# Nanobody variants against a Bacillales anti-sigma factor antagonist

The nanobody covers a mostly helical surface of the anti-sigma factor antagonist from Bacillales. This surface is rich in isoleucine, with polar and acidic residues among the hydrophobic ones and a few loop residues alongside.

Target sequence: MFTFNIIRENEDNAVIYFLGDLDIEVTEMMEDEIFPSLQSFKTIDINLSNVPFVDSTGIGLLINLIETLKKDEVVITISDVAPQVKDIFEIIQLPDILGHETFK

Starting nanobody: QLQLVESGGGLVQPGGSLRLSCEASGFISDSDLMAWYRQAPGKQRELVAFIWGTYLKIYADSVKGRFTISRDNAKNTVYLQMNSLRPEDTAIYYCAKLQDTPSGPLKIYWGKGTPVTVSS

The predicted pose of the binder on its target:
């Protein structure tokens, strides 16, 4: 079962931890819970250390979240990507599109 | 078996336009990640643009503002409109679908490619 946990570092900065598989089951949580919870911050790090699996839908959901927050001028980074997920990101060349600076 | 067939490539002058089409032999839905990649002579294949869902469209910096990806799911077709073409856009352009696998990493299904040459 997928869930998330937000650690507020200060008024403007947060780390969000995703826990579980990032796939189509996350769609409503992404829209109804995750995105609204992140709008008040100026910088957000998305920690993926507890995301062992992503599928094509999960990648789409992640990109959509990042791009929507960037439109609100939020600075987004991604950290601690598990090796098997990192391989997928490299295969599709996600860092080239999102910017290498997005990935820690 | 999914097949992706690109068309619309050719020879064009700098500043010109081309529209690439990619027809899929199977159904394409908004949940599918579809993309265009390109490979110039002597270079590695690079991501140009991808489309997911109804409105998510992402572009490489080198083409942003000049290229537009779109899809027509009724026709099982993805498009790449290329405007203000430059010699450095010369490449073979490949349509791609990111395919989920039951137990392994994502797999990229590639089209056969359509060549684009931008030369004066």
């Amino acid at each position: 079962m997928f869930t998330f946990n937000i650690i507020r570092e200060n008024e403007d900065n947060a780390v969000i931890y995703f826990l579980g598989d990032l796939d189509i089951e996350v769609t409503e949580m992404m829209e109804d819970e995750i995105f609204p919870s992140l709008q008040s911050f100026k910088t957000i790090d998305i920690n993926l250390s507890n995301v062992p699996f992503v599928d094509s839908t999960g990648i789409g959901l992640l990109i959509n979240l990042i791009e929507t927050l960037k439109k609100d001028e939020v600075v987004i980074t991604i950290s601690d990507v598990a090796p098997q997920v990192k391989d997928i990101f490299e295969i599709i060349q996600l860092p080239d599109i999102l910017g290498h600076e997005t990935f820690k | 078996q999914l097949q992706l067939v690109e068309s619309g490539g050719g020879l064009v002058q700098p500043g010109g336009s081309l529209r690439l089409s990619c027809e899929a032999s199977g159904f394409i839905s908004d949940s599918d990640l579809m993309a265009w990649y390109r490979q110039a002579p002597g270079k590695q294949r690079e991501l140009v643009a991808f489309i997911w869902g109804t409105y998510l469209k992402i572009y490489a910096d080198s083409v942003k503002g000049r290229f537009t990806i779109s899809r027509d799911n009724a026709k099982n077709t993805v498009y790449l409109q290329m405007n203000s073409l430059r010699p450095e856009d010369t490449a073979i352009y490949y349509c791609a679908k990111l395919q989920d696998t039951p137990s392994g990493p994502l797999k990229i299904y590639w089209g056969k490619g359509t060549p684009v040459t931008v030369s004066s």

All structures and outcomes are computed rather than measured, with binding judged by how a structure prediction model scores each variant's interface. Each variant is built on and compared with the reference, the best design so far. Numbering runs sequentially along each chain, without an antibody scheme.

## 1. Position 100

Mutating D to E at position 100, in CDR3, is predicted to diminish binding. The aspartate hydrogen-bonds to both the side chain and backbone of target S56. Glutamate loses the backbone bond and stays near the like charge of target D55, so its extra length seems to cost fit without relieving repulsion.

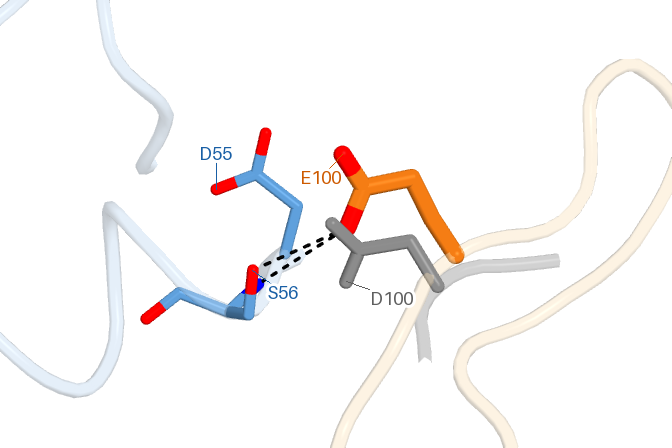
D to E at position 100, with the old side chain gray, the new one orange, and target D55 and S56 blue. The close-ups each come from a single predicted structure, whose polar contacts are dashed; the text follows the consensus of the predictions, so the two can differ.

## 2. Positions 50 and 100

Combining F to M at position 50 with D to T at position 100 is inferior by the score. In CDR2, residue 50 trades target I63 and I97 for I92. Threonine removes the like charge and meets target F53, but gives up the aspartate's hydrogen bonds to target S56. Either mutation could be responsible.

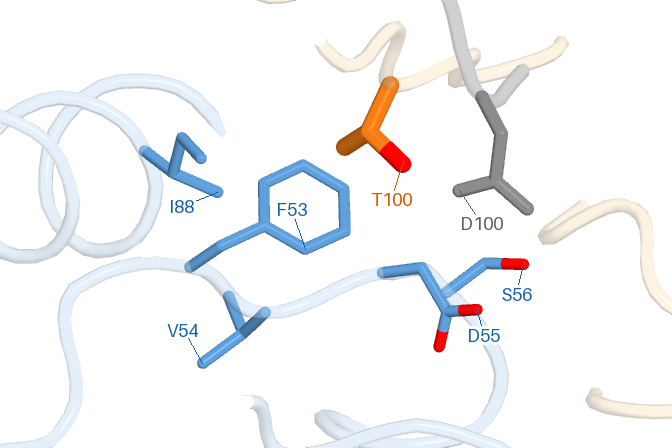
D to T at position 100, near target F53, D55 and S56.

## 3. Positions 58 and 108

With I to L at position 58 and I to L at position 108, the nanobody is expected to be a stronger binder. In CDR2, residue 58 keeps target E67 and I97 but leaves I63, while CDR3 residue 108 stays against target I91 and I92. Binder L98 gains target S56 and I59, suggesting a subtle resettling that neither mutation can claim alone. This variant becomes the reference.

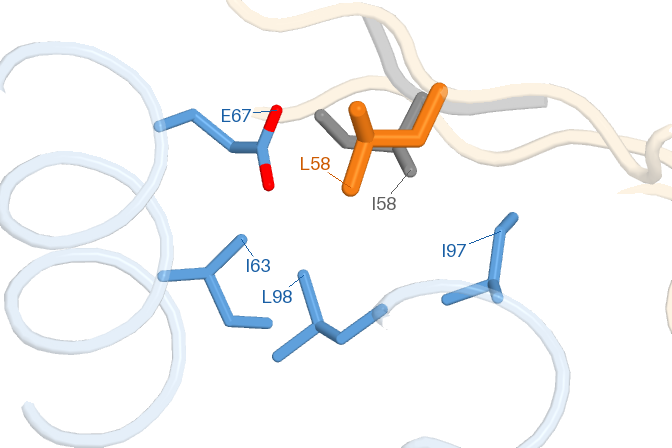
I to L at position 58, among target I63, E67, I97 and L98.

## 4. Position 56

Changing L to H at position 56 is predicted to diminish binding sharply. This CDR2 leucine lies along a target helix, against I63, N64 and E67, whereas histidine only grazes N64. The flat, more polar ring probably covers this stretch poorly.

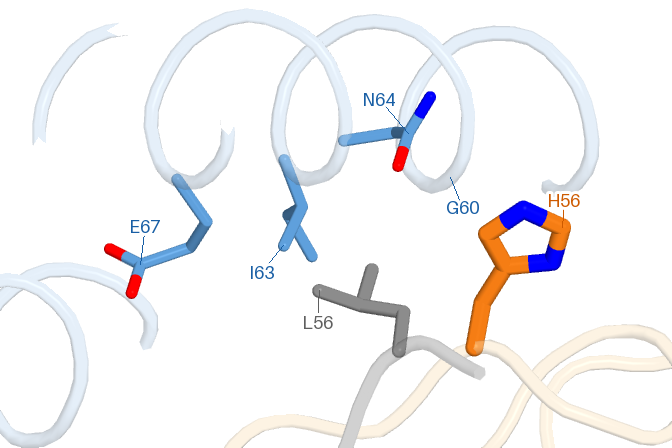
L to H at position 56, beside target G60, I63, N64 and E67.

## 5. Position 58

The variant with L to F at position 58 is far inferior by the score. Leucine rests against target E67 and I97, but with phenylalanine the nanobody cannot be placed reliably. The ring may be too bulky for the site.

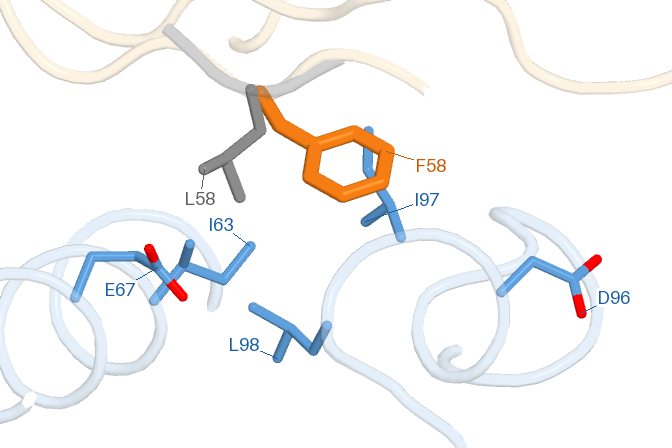
L to F at position 58, overlaid on the reference pose near target I63, E67 and I97.

## 6. Position 33

Mutating L to P at position 33, in CDR1, is predicted to boost binding. The reference's leucine only brushes target I59 and I63. Proline sits against target S56, as binder D100 now does, although binder L98 and L106 lose that contact. Its compact ring may fit better or steady the loop, and it is carried forward.

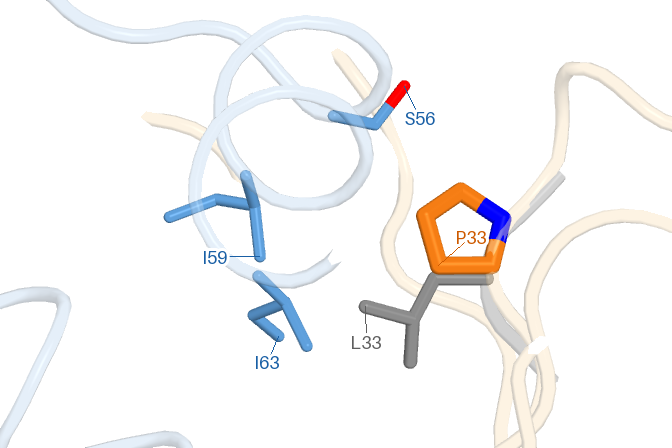
L to P at position 33, with target S56, I59 and I63.

## 7. Positions 106 and 108

A variant with L to I at position 106 and L to R at position 108 is expected to be a much weaker binder. These CDR3 leucines cover target D55, I88, I91 and I92, and no dependable arrangement emerges for their replacements. A charge against isoleucines is a plausible cause, but the two mutations are not separated.

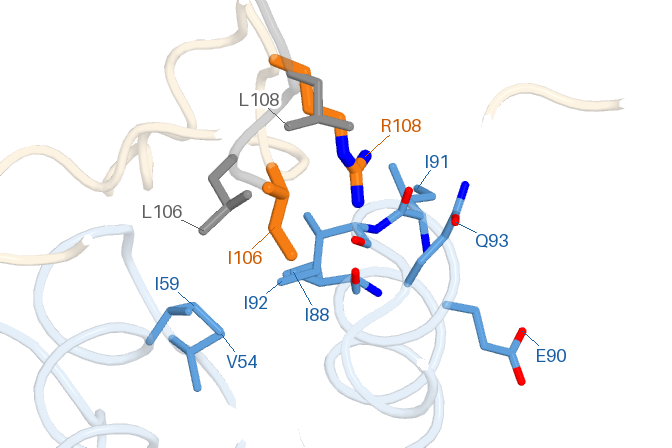
L to I at position 106 and L to R at position 108, overlaid on the reference pose near target I88, I91 and I92.

## 8. Position 34

Changing M to F at position 34 is inferior by the score. Neither side chain holds a contact with the target, yet binder W52 loses target N64 and binder L98 loses target I59. The larger residue may act indirectly by shifting CDR1 and its neighbours.

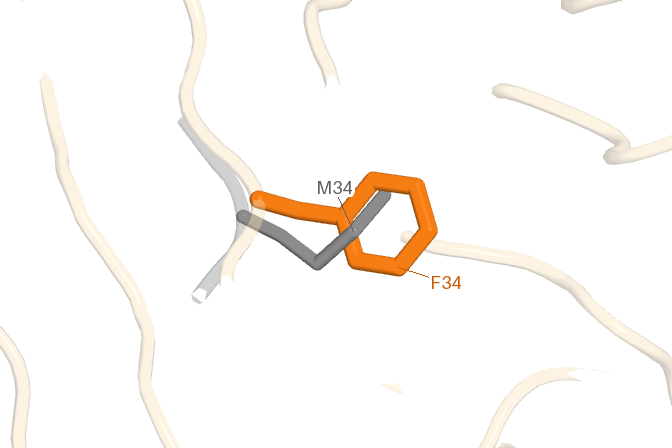
M to F at position 34, with no target residue close enough to draw.

## 9. Position 53

The mutation G to K at position 53, in CDR2, is predicted to boost binding. Neither residue consistently reaches the target, and the only new contact is between binder F50 and target I59, so the contacts explain little. The lysine joins the reference.

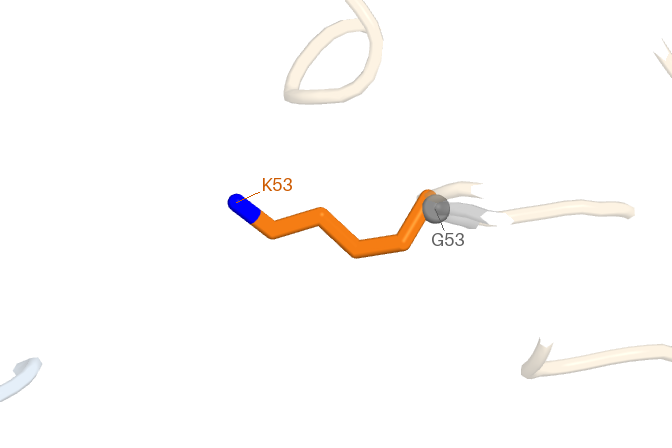
G to K at position 53, with no target residue near enough to show.

## 10. Position 56

With L to N at position 56, the nanobody is expected to be a weaker binder. Asparagine hydrogen-bonds to the backbone of target G60 and still meets N64, but lets go of I63 and E67. The bond apparently does not repay the lost nonpolar coverage.

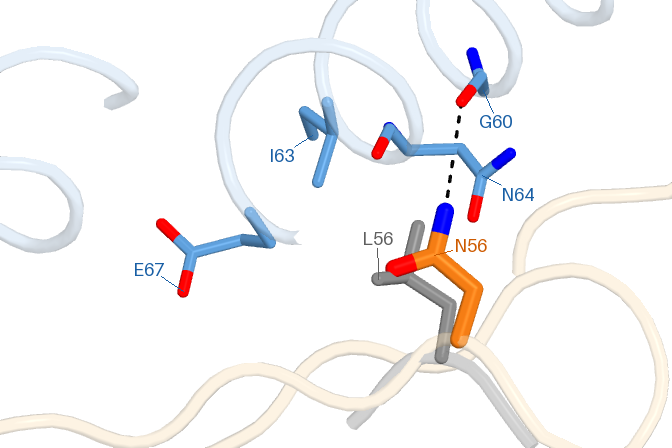
L to N at position 56, beside target G60, I63, N64 and E67.

## 11. Positions 56 and 104

Pairing L to N at position 56 with G to E at position 104 is far inferior by the score. Asparagine now engages only target N64. In CDR3, residue 104 loses its faint touch on target F53, and P105 leaves target I88. Since asparagine alone costs less, glutamate likely adds a penalty, perhaps by restricting a loop shape that glycine allows.

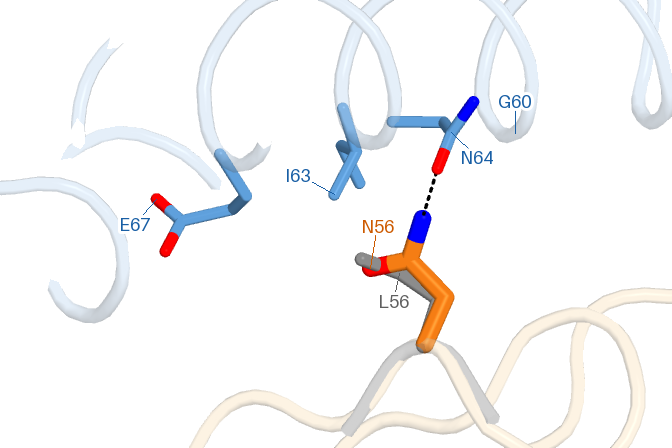
L to N at position 56 in the double variant, with target G60, I63, N64 and E67.

## 12. Position 58

Mutating L to K at position 58 is predicted to diminish binding. In the current reference, leucine touches target I63, E67, I97 and L98. Lysine forms a salt bridge with target E67 and keeps I97, but loses the others. Hydrophobic fit appears to matter more here than charge pairing.

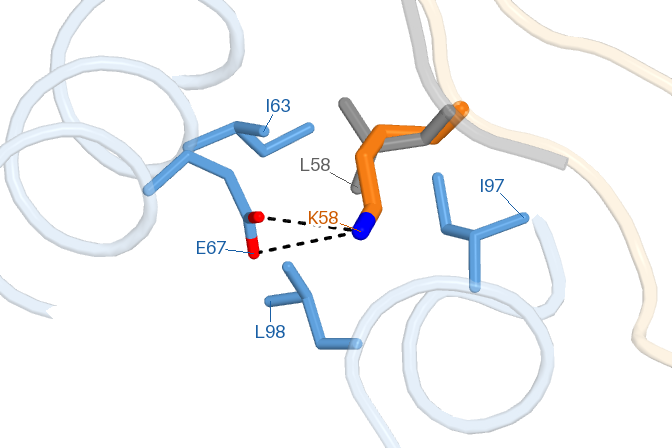
L to K at position 58, among target I63, E67, I97 and L98.

## 13. Positions 50 and 98

The variant carrying F to Y at position 50 and L to T at position 98 is expected to be a weaker binder. Tyrosine keeps target I63 but loses I59, while the CDR3 threonine exchanges target I59 and I92 for S56. Both add polarity where the reference meets isoleucines, so either may contribute.

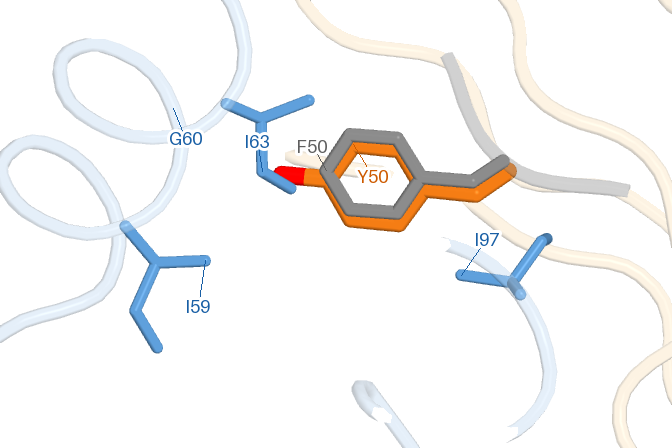
F to Y at position 50, near target I59, G60, I63 and I97.

## 14. Position 50

Changing F to R at position 50 is predicted to diminish binding greatly. Phenylalanine lies against target I59 and I63, and arginine leaves the binding geometry uncertain. Burying a charge on that hydrophobic patch is probably costly.

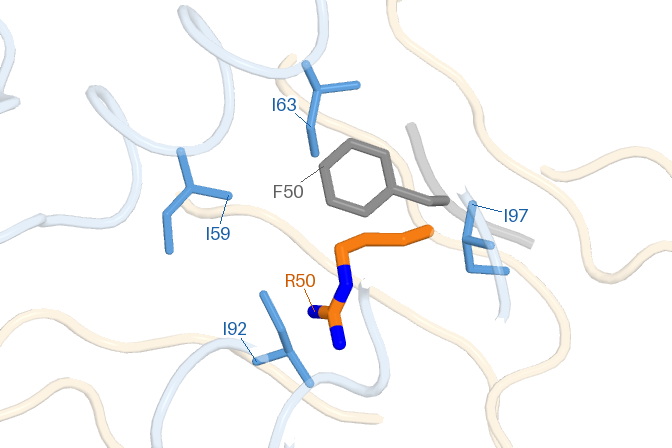
F to R at position 50, with target I59, I63, I92 and I97.

## 15. Position 52

The mutation W to T at position 52 is far inferior by the score. This CDR2 tryptophan spans target G60, L61 and N64, where glycine's lack of a side chain likely makes room for a broad ring. Threonine makes no lasting contact, and binder F50 and L58 also lose target I59 and L98, respectively.

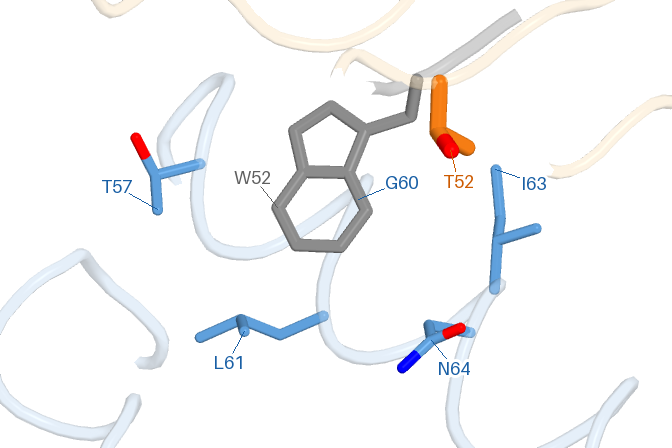
W to T at position 52, facing target G60, L61 and N64.

## 16. Positions 32 and 108

Together, D to H at position 32 and L to W at position 108 are predicted to diminish binding. The CDR1 histidine adds only a glancing contact with target S56. Tryptophan leaves target I91 and hydrogen-bonds to the backbone of target I92, while binder framework residues Y37, R45 and L47 lose their bonds to target I92 and Q93. Its bulk may displace them, though its effect is not isolated.

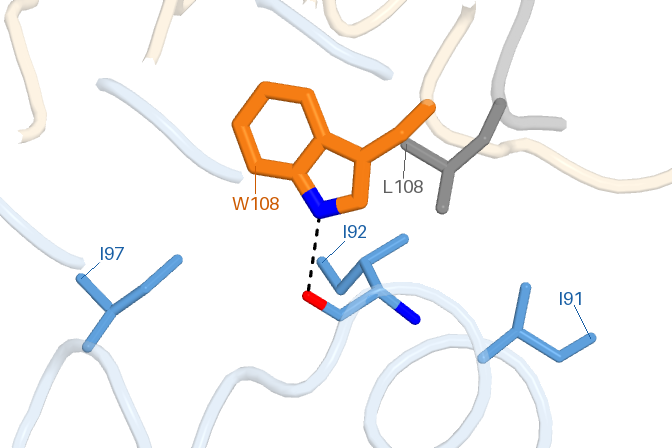
L to W at position 108, near target I91, I92 and I97.

## 17. Positions 55 and 58

Combining Y to K at position 55 with L to I at position 58 is inferior by the score. CDR2 residue 55 loses a light touch on target N64. Isoleucine keeps target I63, E67 and I97 but misses target L98. This fits a preference for leucine, as in variant 3, although both comparisons include a second mutation.

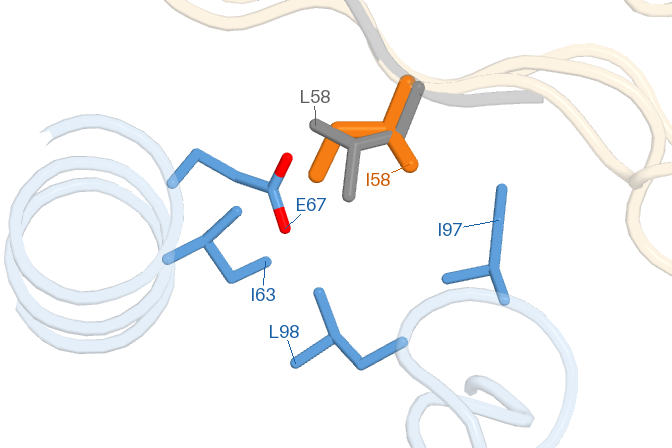
L to I at position 58, among target I63, E67, I97 and L98.

## The best design and what the target wants

Variant 9 is the best overall and is expected to be a much stronger binder than the start. It carries L to P at position 33, G to K at position 53, and I to L at positions 58 and 108, and its interface is predicted with confidence.

Final nanobody: QLQLVESGGGLVQPGGSLRLSCEASGFISDSDPMAWYRQAPGKQRELVAFIWKTYLKLYADSVKGRFTISRDNAKNTVYLQMNSLRPEDTAIYYCAKLQDTPSGPLKLYWGKGTPVTVSS

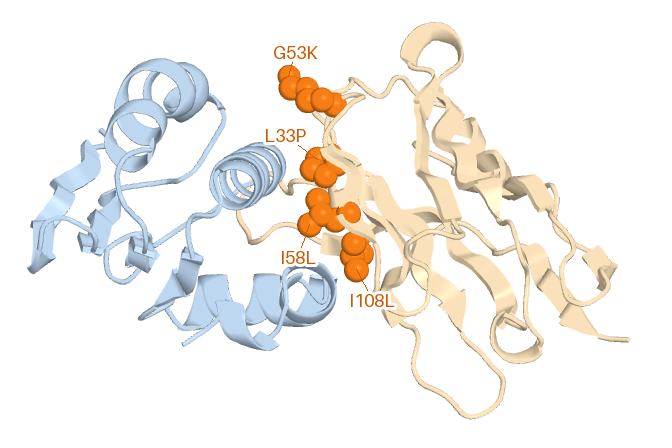
The final complex, with the target pale blue, the binder pale orange, and side chains that differ from the start as orange spheres.

The predictions favor close hydrophobic coverage of the target's helices. In CDR2, that means phenylalanine at 50 against target I59 and I63, tryptophan at 52 over target G60, and leucines at 56 and 58 along target I63 and E67. In CDR3, leucines at 98, 106 and 108 cover target I59, I88, I91 and I92.

The favored polar contacts are hydrogen bonds from binder D100 to target S56, and from binder Y37 and the backbone of R45 and L47 to target I92 and Q93. Proline at 33 is preferred beside target S56, while methionine at 34, lysine at 53 and glycine at 104 seem to help indirectly.

The predictions argue against polar or charged replacements at 50, 56 and 58, even where a hydrogen bond or salt bridge results. They also disfavor a small residue at 52, a longer acid at 100, and a bulky ring at 58 or, less certainly, at 108.